# Changes to a minibinder for an S-adenosyl methyltransferase

The target is an S-adenosyl methyltransferase from Actinomycetes.

Target sequence: MLDFDRPVAVLAVALLHFLPDTARPIETIARLRNSLASGSYLAISHAGNEGPPDQMAAALELYRRTPTPMVLRSRTEIAAFLAGFELVEPGLVYLSQWRPDPDDIVEVRDFDGYVGIGRVAR

Starting binder: SIAILVRMIAFLLKENPKFSEEYRKRLKEVEEEYRKTGDVSALVSFLKSLVEDYYKSGEAFVLVIVFDAELGEELKELAEEMIKLFKKYQ

Predicted starting complex, target first:
């Protein structure tokens, strides 16, 4: 068991899109949020539903017959996982926009999905 | 997906000033190795080091990883190892 008496960073990268709404993933994250000590973080990434239709269909088909089919979500739905957290700049953005190295050339690609970090305020 | 994980970890390490610049340097090396080879072994070893150092030093910041099922089984064992390590120090 993790020790929530101290600040922790929880990383849920490319995980939440395998949790269907029937598993109540937003409620689960809200319960986790309430258990986290001040100064804790939640970092997420999640597949968006705004990419090219053929690429999205291919991704869904890859996981269709598995025990954990993939669920694509809108930006608004993904933001709900971070509700109650203080969003770390730049907020919920495309993967390519998350704090790139200063020397990087940044391309905005909406088909890569979203990433964001929330902090439990004091 | 691995690249963004590494970038997010780099941010979190910067937020905790007690982690040395050496950890941030090691993370960059781990990222480069993954780009060249596709092998996550160095990343797994690095993450185990972070968890162990937290328990040894008593730092206020703990890195908890809930793994990316999209990467298959490669990171599942790290998650199980980390749960075991945290139980040991409870």
């Amino acid at each position: 068991m993790l020790d929530f008496d101290r600040p922790v960073a929880v990383l849920a990268v490319a995980l939440l899109h395998f949790l269907p709404d029937t598993a109540r993933p937003i409620e689960t994250i809200a319960r986790l949020r309430n258990s986290l000590a001040s100064g804790s973080y939640l970092a997420i990434s999640h597949a968006g539903n705004e990419g090219p239709p053929d690429q999205m269909a291919a991704a869904l088909e890859l996981y269709r017959r598995t025990p954990t089919p993939m669920v694509l979500r809108s930006r608004t739905e993904i933001a709900a996982f971070l509700a109650g957290f203080e969003l770390v700049e730049p907020g919920l953005v495309y993967l390519s926009q998350w704090r790139p190295d200063p020397d990087d050339i940044v391309e905005v690609r909406d088909f890569d999905g979203y990433v964001g970090i929330g902090r439990v305020a004091r | 997906s691995i690249a963004i994980l590494v970038r997010m970890i780099a941010f979190l390490l910067k937020e905790n000033p007690k982690f040395s610049e050496e950890y941030r340097k090691r993370l960059k090396e781990v990222e480069e190795e993954y780009r060249k080879t596709g092998d996550v072994s160095a990343l797994v070893s690095f993450l185990k080091s972070l968890v162990e150092d937290y328990y040894k030093s008593g730092e206020a910041f703990v890195l908890v990883i809930v793994f990316d099922a999209e990467l298959g089984e490669e990171l599942k064992e790290l998650a199980e190892e980390m749960i075991k390590l945290f139980k040991k120090y409870q």

All structures here, and every gain, loss or tie in binding, are estimated by computation rather than measured.

## R7L + Y54M

Q: Binder Arg7 grazes target Trp98, Arg99 and Asp104, while binder Tyr54 hydrogen-bonds to and rests against target Arg6. What does R7L + Y54M do?

A: This mutant is expected to be a weaker binder, so the starting design remains the running best. No reliable bound structure emerges. Both new side chains are nonpolar, so lost polar interactions may be responsible, at either position.

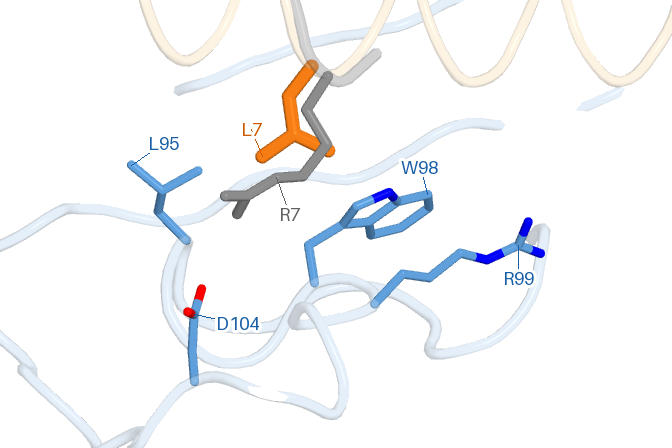
R7L near target Leu95, Trp98, Arg99 and Asp104, with the old side chain gray, the new one orange and the target's residues blue. These views use one predicted model apiece and draw its polar contacts as dashes; the text goes by what most predictions agree on, which may be fewer bonds.

## D68Q

Q: Binder Asp68, in a loop, lies against target Ala14. How does the longer, uncharged side chain of D68Q fare?

A: Predicted binding stays about the same, and the change is not kept. Gln68 finds no lasting partner, which suggests that the Ala14 contact contributes little.

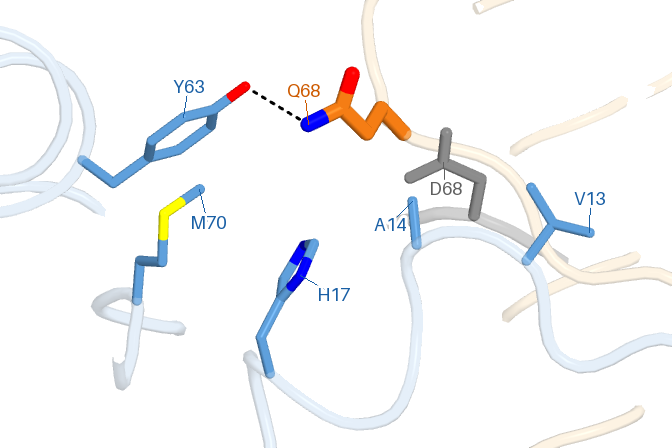
D68Q with target Val13, Ala14, His17 and Tyr63.

## I4L + E70F

Q: In the binder's first helix, Ile4 nestles against target Leu95, Trp98 and Val115. Binder Glu70, in a loop, touches target Phe18. What comes of I4L + E70F?

A: The pair is expected to be roughly neutral and is set aside. Leu4 keeps the same partners, as suits a similar hydrophobic residue, and Phe70 meets target Tyr63 and Thr66 instead of Phe18. Binder Arg7 gains a hydrogen bond to the backbone of target Trp98, while binder Leu5 loses target Val13, so gains and losses may cancel.

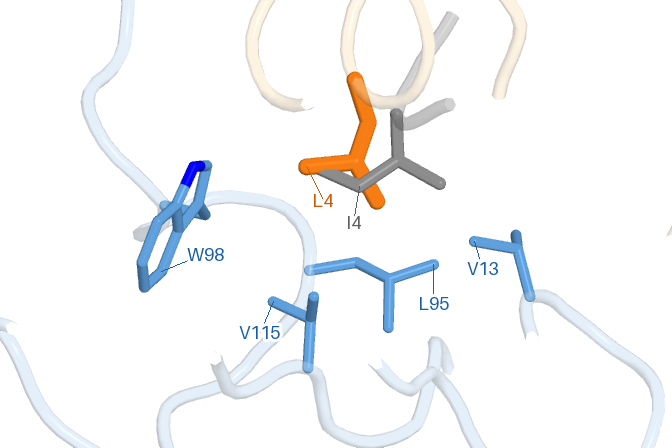
I4L among target Val13, Leu95, Trp98 and Val115.

## Y54L + E59R

Q: Binder Tyr54, in the third helix, hydrogen-bonds to target Arg6, which the binder's loop residue Glu59 only brushes. What about Y54L + E59R?

A: Together they are expected to hurt, and the model cannot place the binder with any certainty. Leucine cannot supply tyrosine's hydrogen bond, and Arg59 may repel target Arg6. Either could account for the loss.

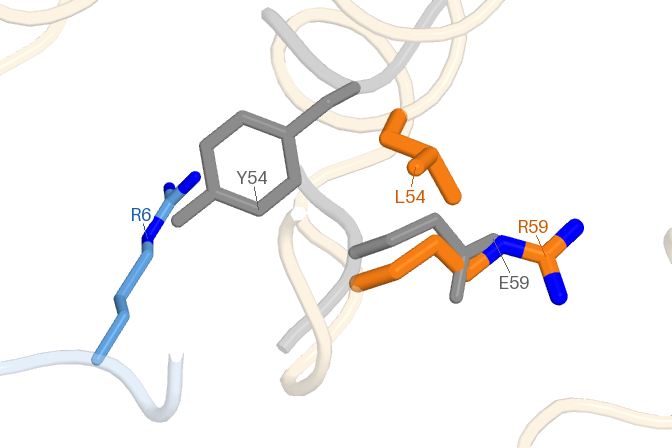
Y54L + E59R beside target Arg6.

## I4E

Q: What if I4E puts a charge where binder Ile4 meets target Leu95, Trp98 and Val115?

A: A weaker binder is expected, with no dependable bound arrangement. Burying a carboxylate among nonpolar side chains is costly, which would explain why this site seems to accept leucine but not glutamate.

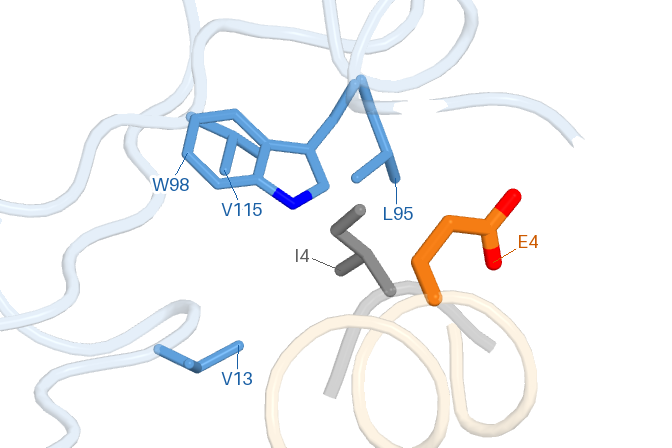
I4E with target Val13, Leu95, Trp98 and Val115.

## F61Q + I65L

Q: On the binder's strand, Phe61 leans on target Ala9 and Tyr41, and Ile65 has only a glancing contact with target Leu11. How does F61Q + I65L compare?

A: It is expected to be a stronger binder and becomes the running best. The binder shifts on the target. Gln61 hydrogen-bonds to the backbone of target Asp3 and pairs its own backbone with Pro7 and Ala9. Leu65 pairs with target Leu11 and Val13 and touches Leu15. Better strand-to-strand pairing is a plausible reason, though neither change can be credited alone.

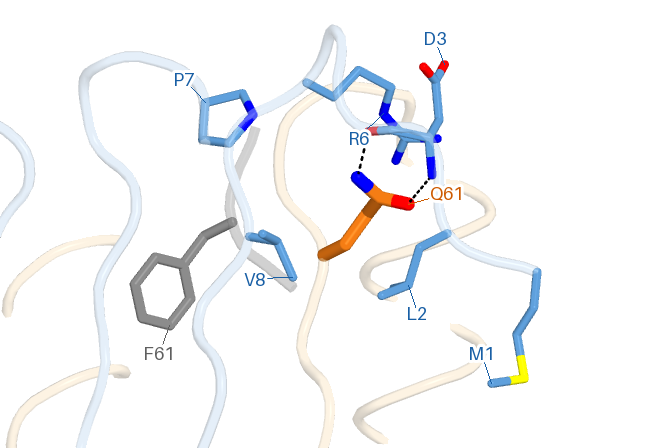
F61Q near target Asp3, Arg6, Pro7 and Val8, with the old binder laid onto the new pose.

## E59Y

Q: Binder Glu59 now skims target Arg6 and Pro7. What is the effect of E59Y?

A: It is expected to hurt badly, leaving no trustworthy model of the complex. Such light contacts do not explain so large a loss. The negative charge near target Arg6 may matter, which would also fit the earlier mutant containing E59R.

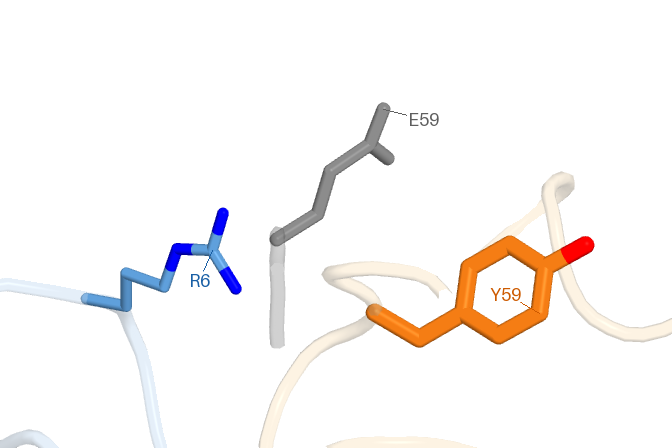
E59Y next to target Arg6.

## F11A + V64M

Q: Binder Phe11, in the first helix, sits among target Tyr41, Val88, Arg99 and Ile117. Binder Val64, on the strand, just reaches target Leu11. Where does F11A + V64M lead?

A: This mutant is expected to be a much weaker binder, and its placement is unresolved. Removing the ring probably leaves a hollow in the interface, although Met64 may share the blame.

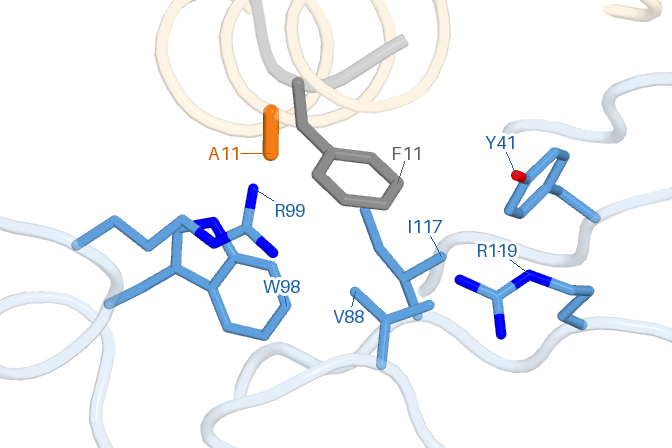
F11A with target Tyr41, Val88, Arg99 and Ile117.

## E31R + Q61F

Q: Binder Glu31, in the second helix, lies near the like-charged target Asp104. Binder Gln61 hydrogen-bonds to the backbones of target Asp3, Pro7 and Ala9. What happens with E31R + Q61F?

A: Little difference is expected, and the running best stands. Arg31 forms a salt bridge with target Asp101. Phe61 touches target Val8 and keeps the pairing with Ala9 but loses the bonds to Asp3 and Pro7. The better charge match may offset those losses.

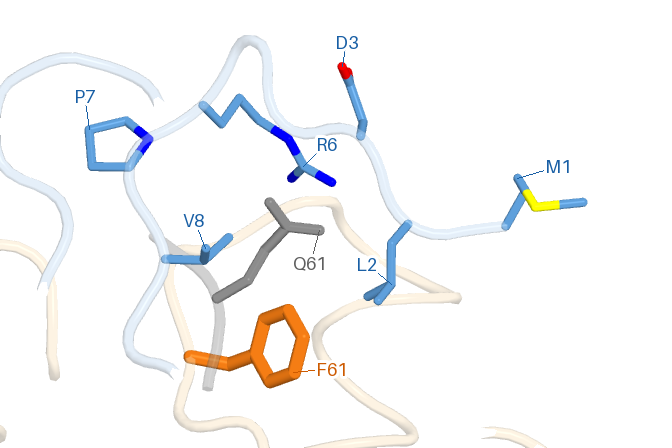
Q61F near target Asp3, Arg6, Pro7 and Val8.

## F11I

Q: F11I swaps an aromatic ring for a branched side chain where binder Phe11 meets target Tyr41, Val88, Arg99 and Ile117. What follows?

A: Even alone, this change is expected to hurt greatly, and no convincing complex is predicted. Together with the alanine mutant, it suggests that being hydrophobic is not enough here: the site seems to need the ring's size and flat shape.

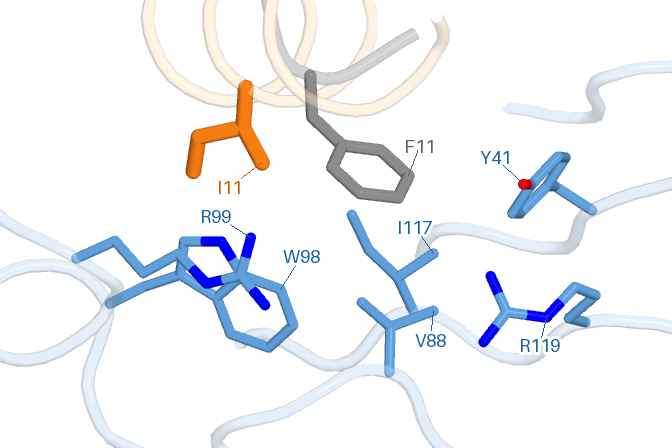
F11I among target Tyr41, Val88, Arg99 and Ile117.

## L5V

Q: Binder Leu5, in the first helix, contacts target Val13. What does shortening it with L5V do?

A: A far weaker binder is expected, with no well-defined position on the target. The Val13 contact hardly explains this, since I4L + E70F lost it without apparent cost. Valine is less suited to helices and may disturb the binder's own fold.

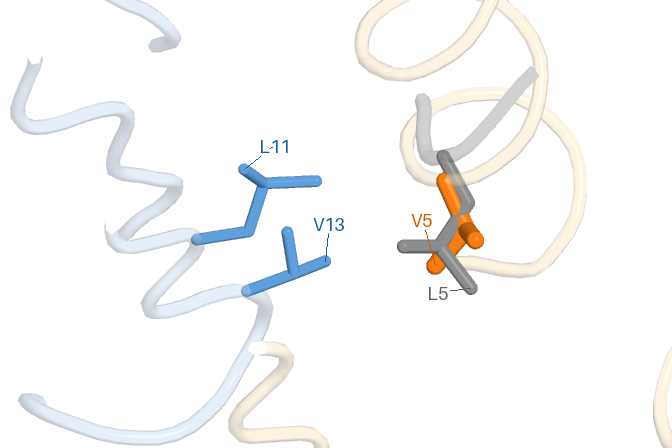
L5V beside target Leu11 and Val13.

## A60L

Q: Binder Ala60, in the loop just before the strand, makes faint contact with target Arg6 and Pro7. How does A60L turn out?

A: The change is expected to help and joins the running best. Leu60 lies along target Pro7, Val8 and Ala9, probably covering nonpolar surface that alanine could not reach. Binder Gln61 also gains hydrogen bonds to the backbones of target Arg6 and Pro7, and binder Glu15 forms a salt bridge with target Arg119.

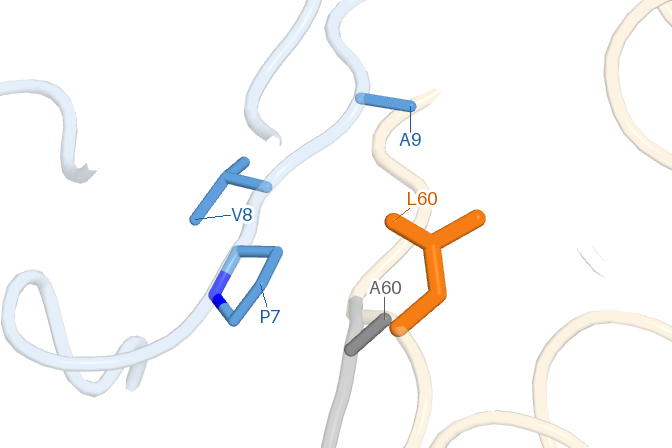
A60L with target Pro7, Val8 and Ala9.

## S1D + Q61E

Q: Binder Ser1 is at the fringe of target Val13 and Ala14, and the Gln61 side chain hydrogen-bonds to the backbones of target Asp3, Arg6 and Pro7. What results from S1D + Q61E?

A: The pair is expected to hurt severely. Asp1 touches target Val13. Glu61 keeps the strand pairing but loses the side-chain bonds to Arg6 and Pro7 and sits near the like-charged target Asp3. Repulsion and the loss of glutamine's hydrogen-bond donor are likely causes, though Asp1 may contribute.

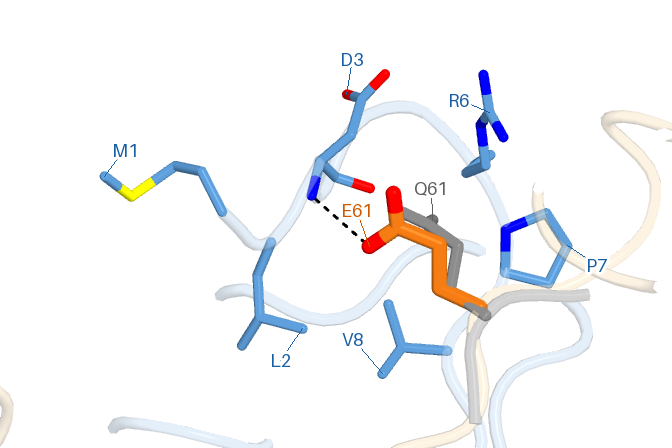
Q61E near target Leu2, Asp3, Arg6 and Pro7.

## E15A + D68V

Q: Binder Glu15, in the first helix, rests on target Tyr41 and forms a salt bridge with Arg119. Binder Asp68 scarcely meets target Tyr63. How does E15A + D68V do?

A: It is expected to be a weaker binder. Ala15 retains only a trace of the Tyr41 contact, and Val68 has no consistent partner. Since D68Q made little difference earlier, losing Glu15 and its salt bridge is the likelier cause, though it is not tested alone.

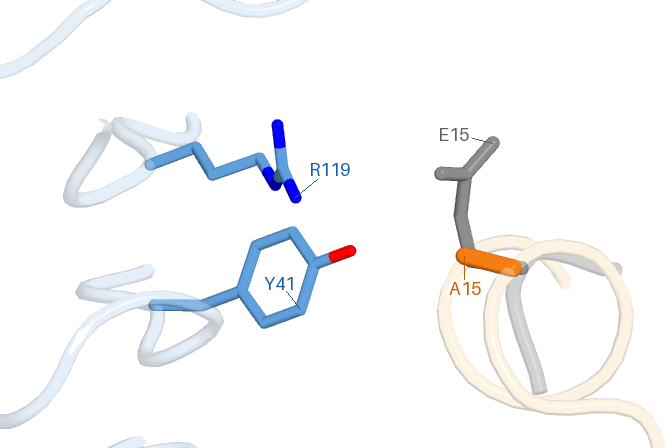
E15A with target Tyr41 and Arg119.

## L65A + V66A

Q: On the binder's strand, Leu65 pairs its backbone with target Leu11 and Val13 and touches Leu15, while Val66 contacts target Val13. What does trimming both, L65A + V66A, do?

A: The mutant is expected to be a stronger binder and takes over as the running best. Ala65 keeps the backbone bonds but gives up Leu15, and Ala66 still touches Val13. Binder Val64 now meets target Leu11, and binder Met82 meets target Val10. Smaller side chains may let neighboring parts of the binder settle closer.

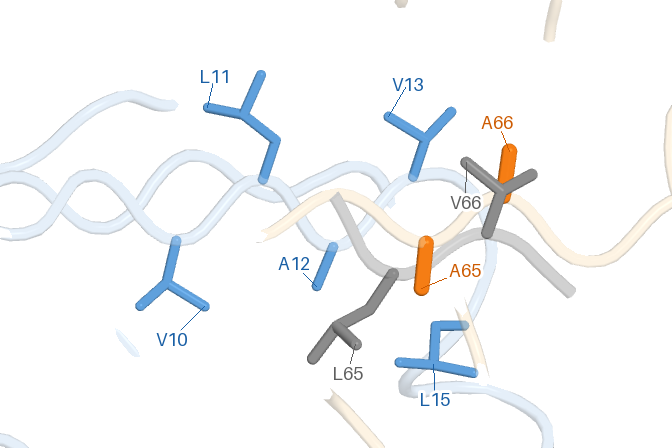
L65A + V66A along target Val10, Leu11, Ala12, Val13 and Leu15.

## A66V + I83F

Q: Binder Ala66 touches target Val13, and Ile83, in the binder's fourth helix, has no regular contact with the target. What about A66V + I83F?

A: The expected effect is close to neutral, so neither change is kept. Val66 still touches Val13, and Phe83 reaches target Leu15, Phe18 and Leu19. Binder Ile2 and Tyr34 both lose target Val106, which may cancel any benefit.

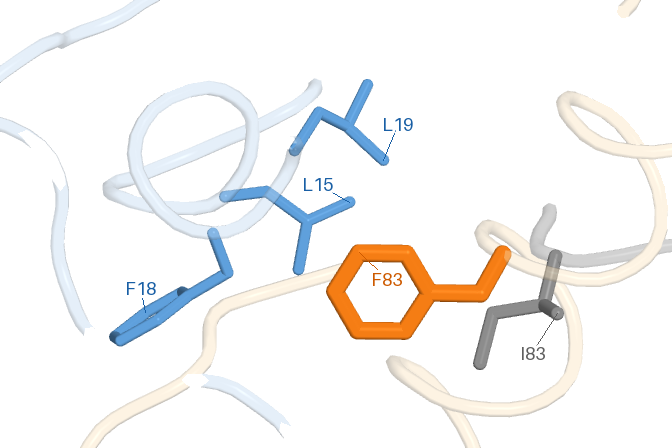
I83F near target Leu15, Phe18 and Leu19.

## L63V + A65L

Q: Binder Leu63 touches target Leu2 and pairs its backbone with Ala9 and Leu11, while binder Ala65 pairs with target Leu11 and Val13. What is the outcome of L63V + A65L?

A: These changes are expected to hurt and are dropped. The backbone bonds survive and Leu65 regains target Leu15, but binder Lys28 loses target Asp103 and Ile105, and binder Ile2 loses target Val106. Bulk at 65 may alter how the binder sits, though Val63 could also be responsible.

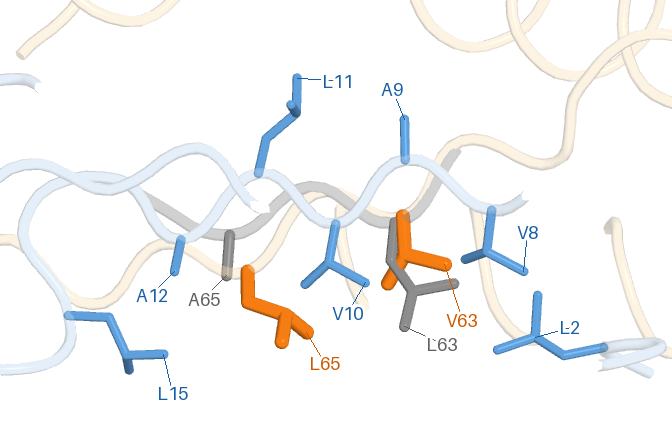
L63V + A65L along target Leu2, Ala9, Leu11 and Leu15.

## The resulting design

The best design overall carries A60L + F61Q + I65A + V66A. It is expected to be a much stronger binder than the starting design, and its interface is predicted with confidence.

Final binder: SIAILVRMIAFLLKENPKFSEEYRKRLKEVEEEYRKTGDVSALVSFLKSLVEDYYKSGELQVLVAAFDAELGEELKELAEEMIKLFKKYQ

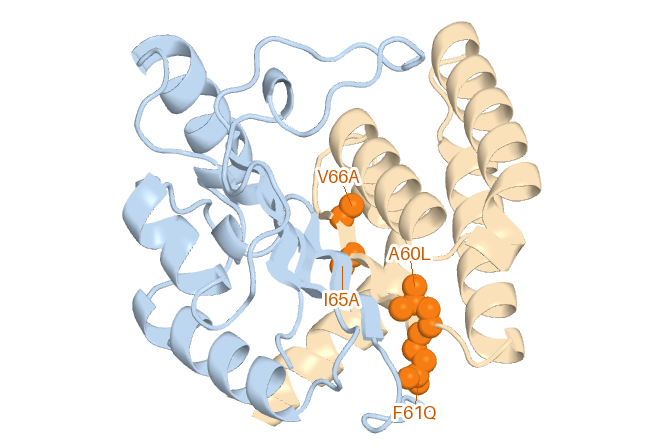
The whole final complex, with the target pale blue, the binder pale orange and side chains that differ from the start as orange spheres.

## What this target wants from a binder

The predictions favor a binder strand that pairs its backbone with the target from Pro7 to Val13, through binder positions 61, 63, 65 and 67. Leucine at 60 covers target Pro7 to Ala9, and glutamine at 61 hydrogen-bonds to the nearby target backbone. Alanines at 65 and 66 are favored as a pair, though neither is tested alone.

The binder's first helix supplies a hydrophobic face: isoleucine or leucine at 4, leucine at 5, Met8, Leu12, and the ring of Phe11 against target Tyr41, Val88 and Ile117. Arg7 and Glu15 flank it with modelled salt bridges to target Asp104 and Arg119. The binder's fourth helix adds nonpolar contacts through Met82, Leu85 and Phe86, which are untested.

The predictions argue against glutamate at binder position 4, valine at 5, a smaller nonaromatic residue at 11 and tyrosine at 59. Less certainly, they disfavor an acid at 61 beside target Asp3 and the removal of Glu15 or Tyr54. New contacts at 70 and 83 bring no expected gain in the pairs tried.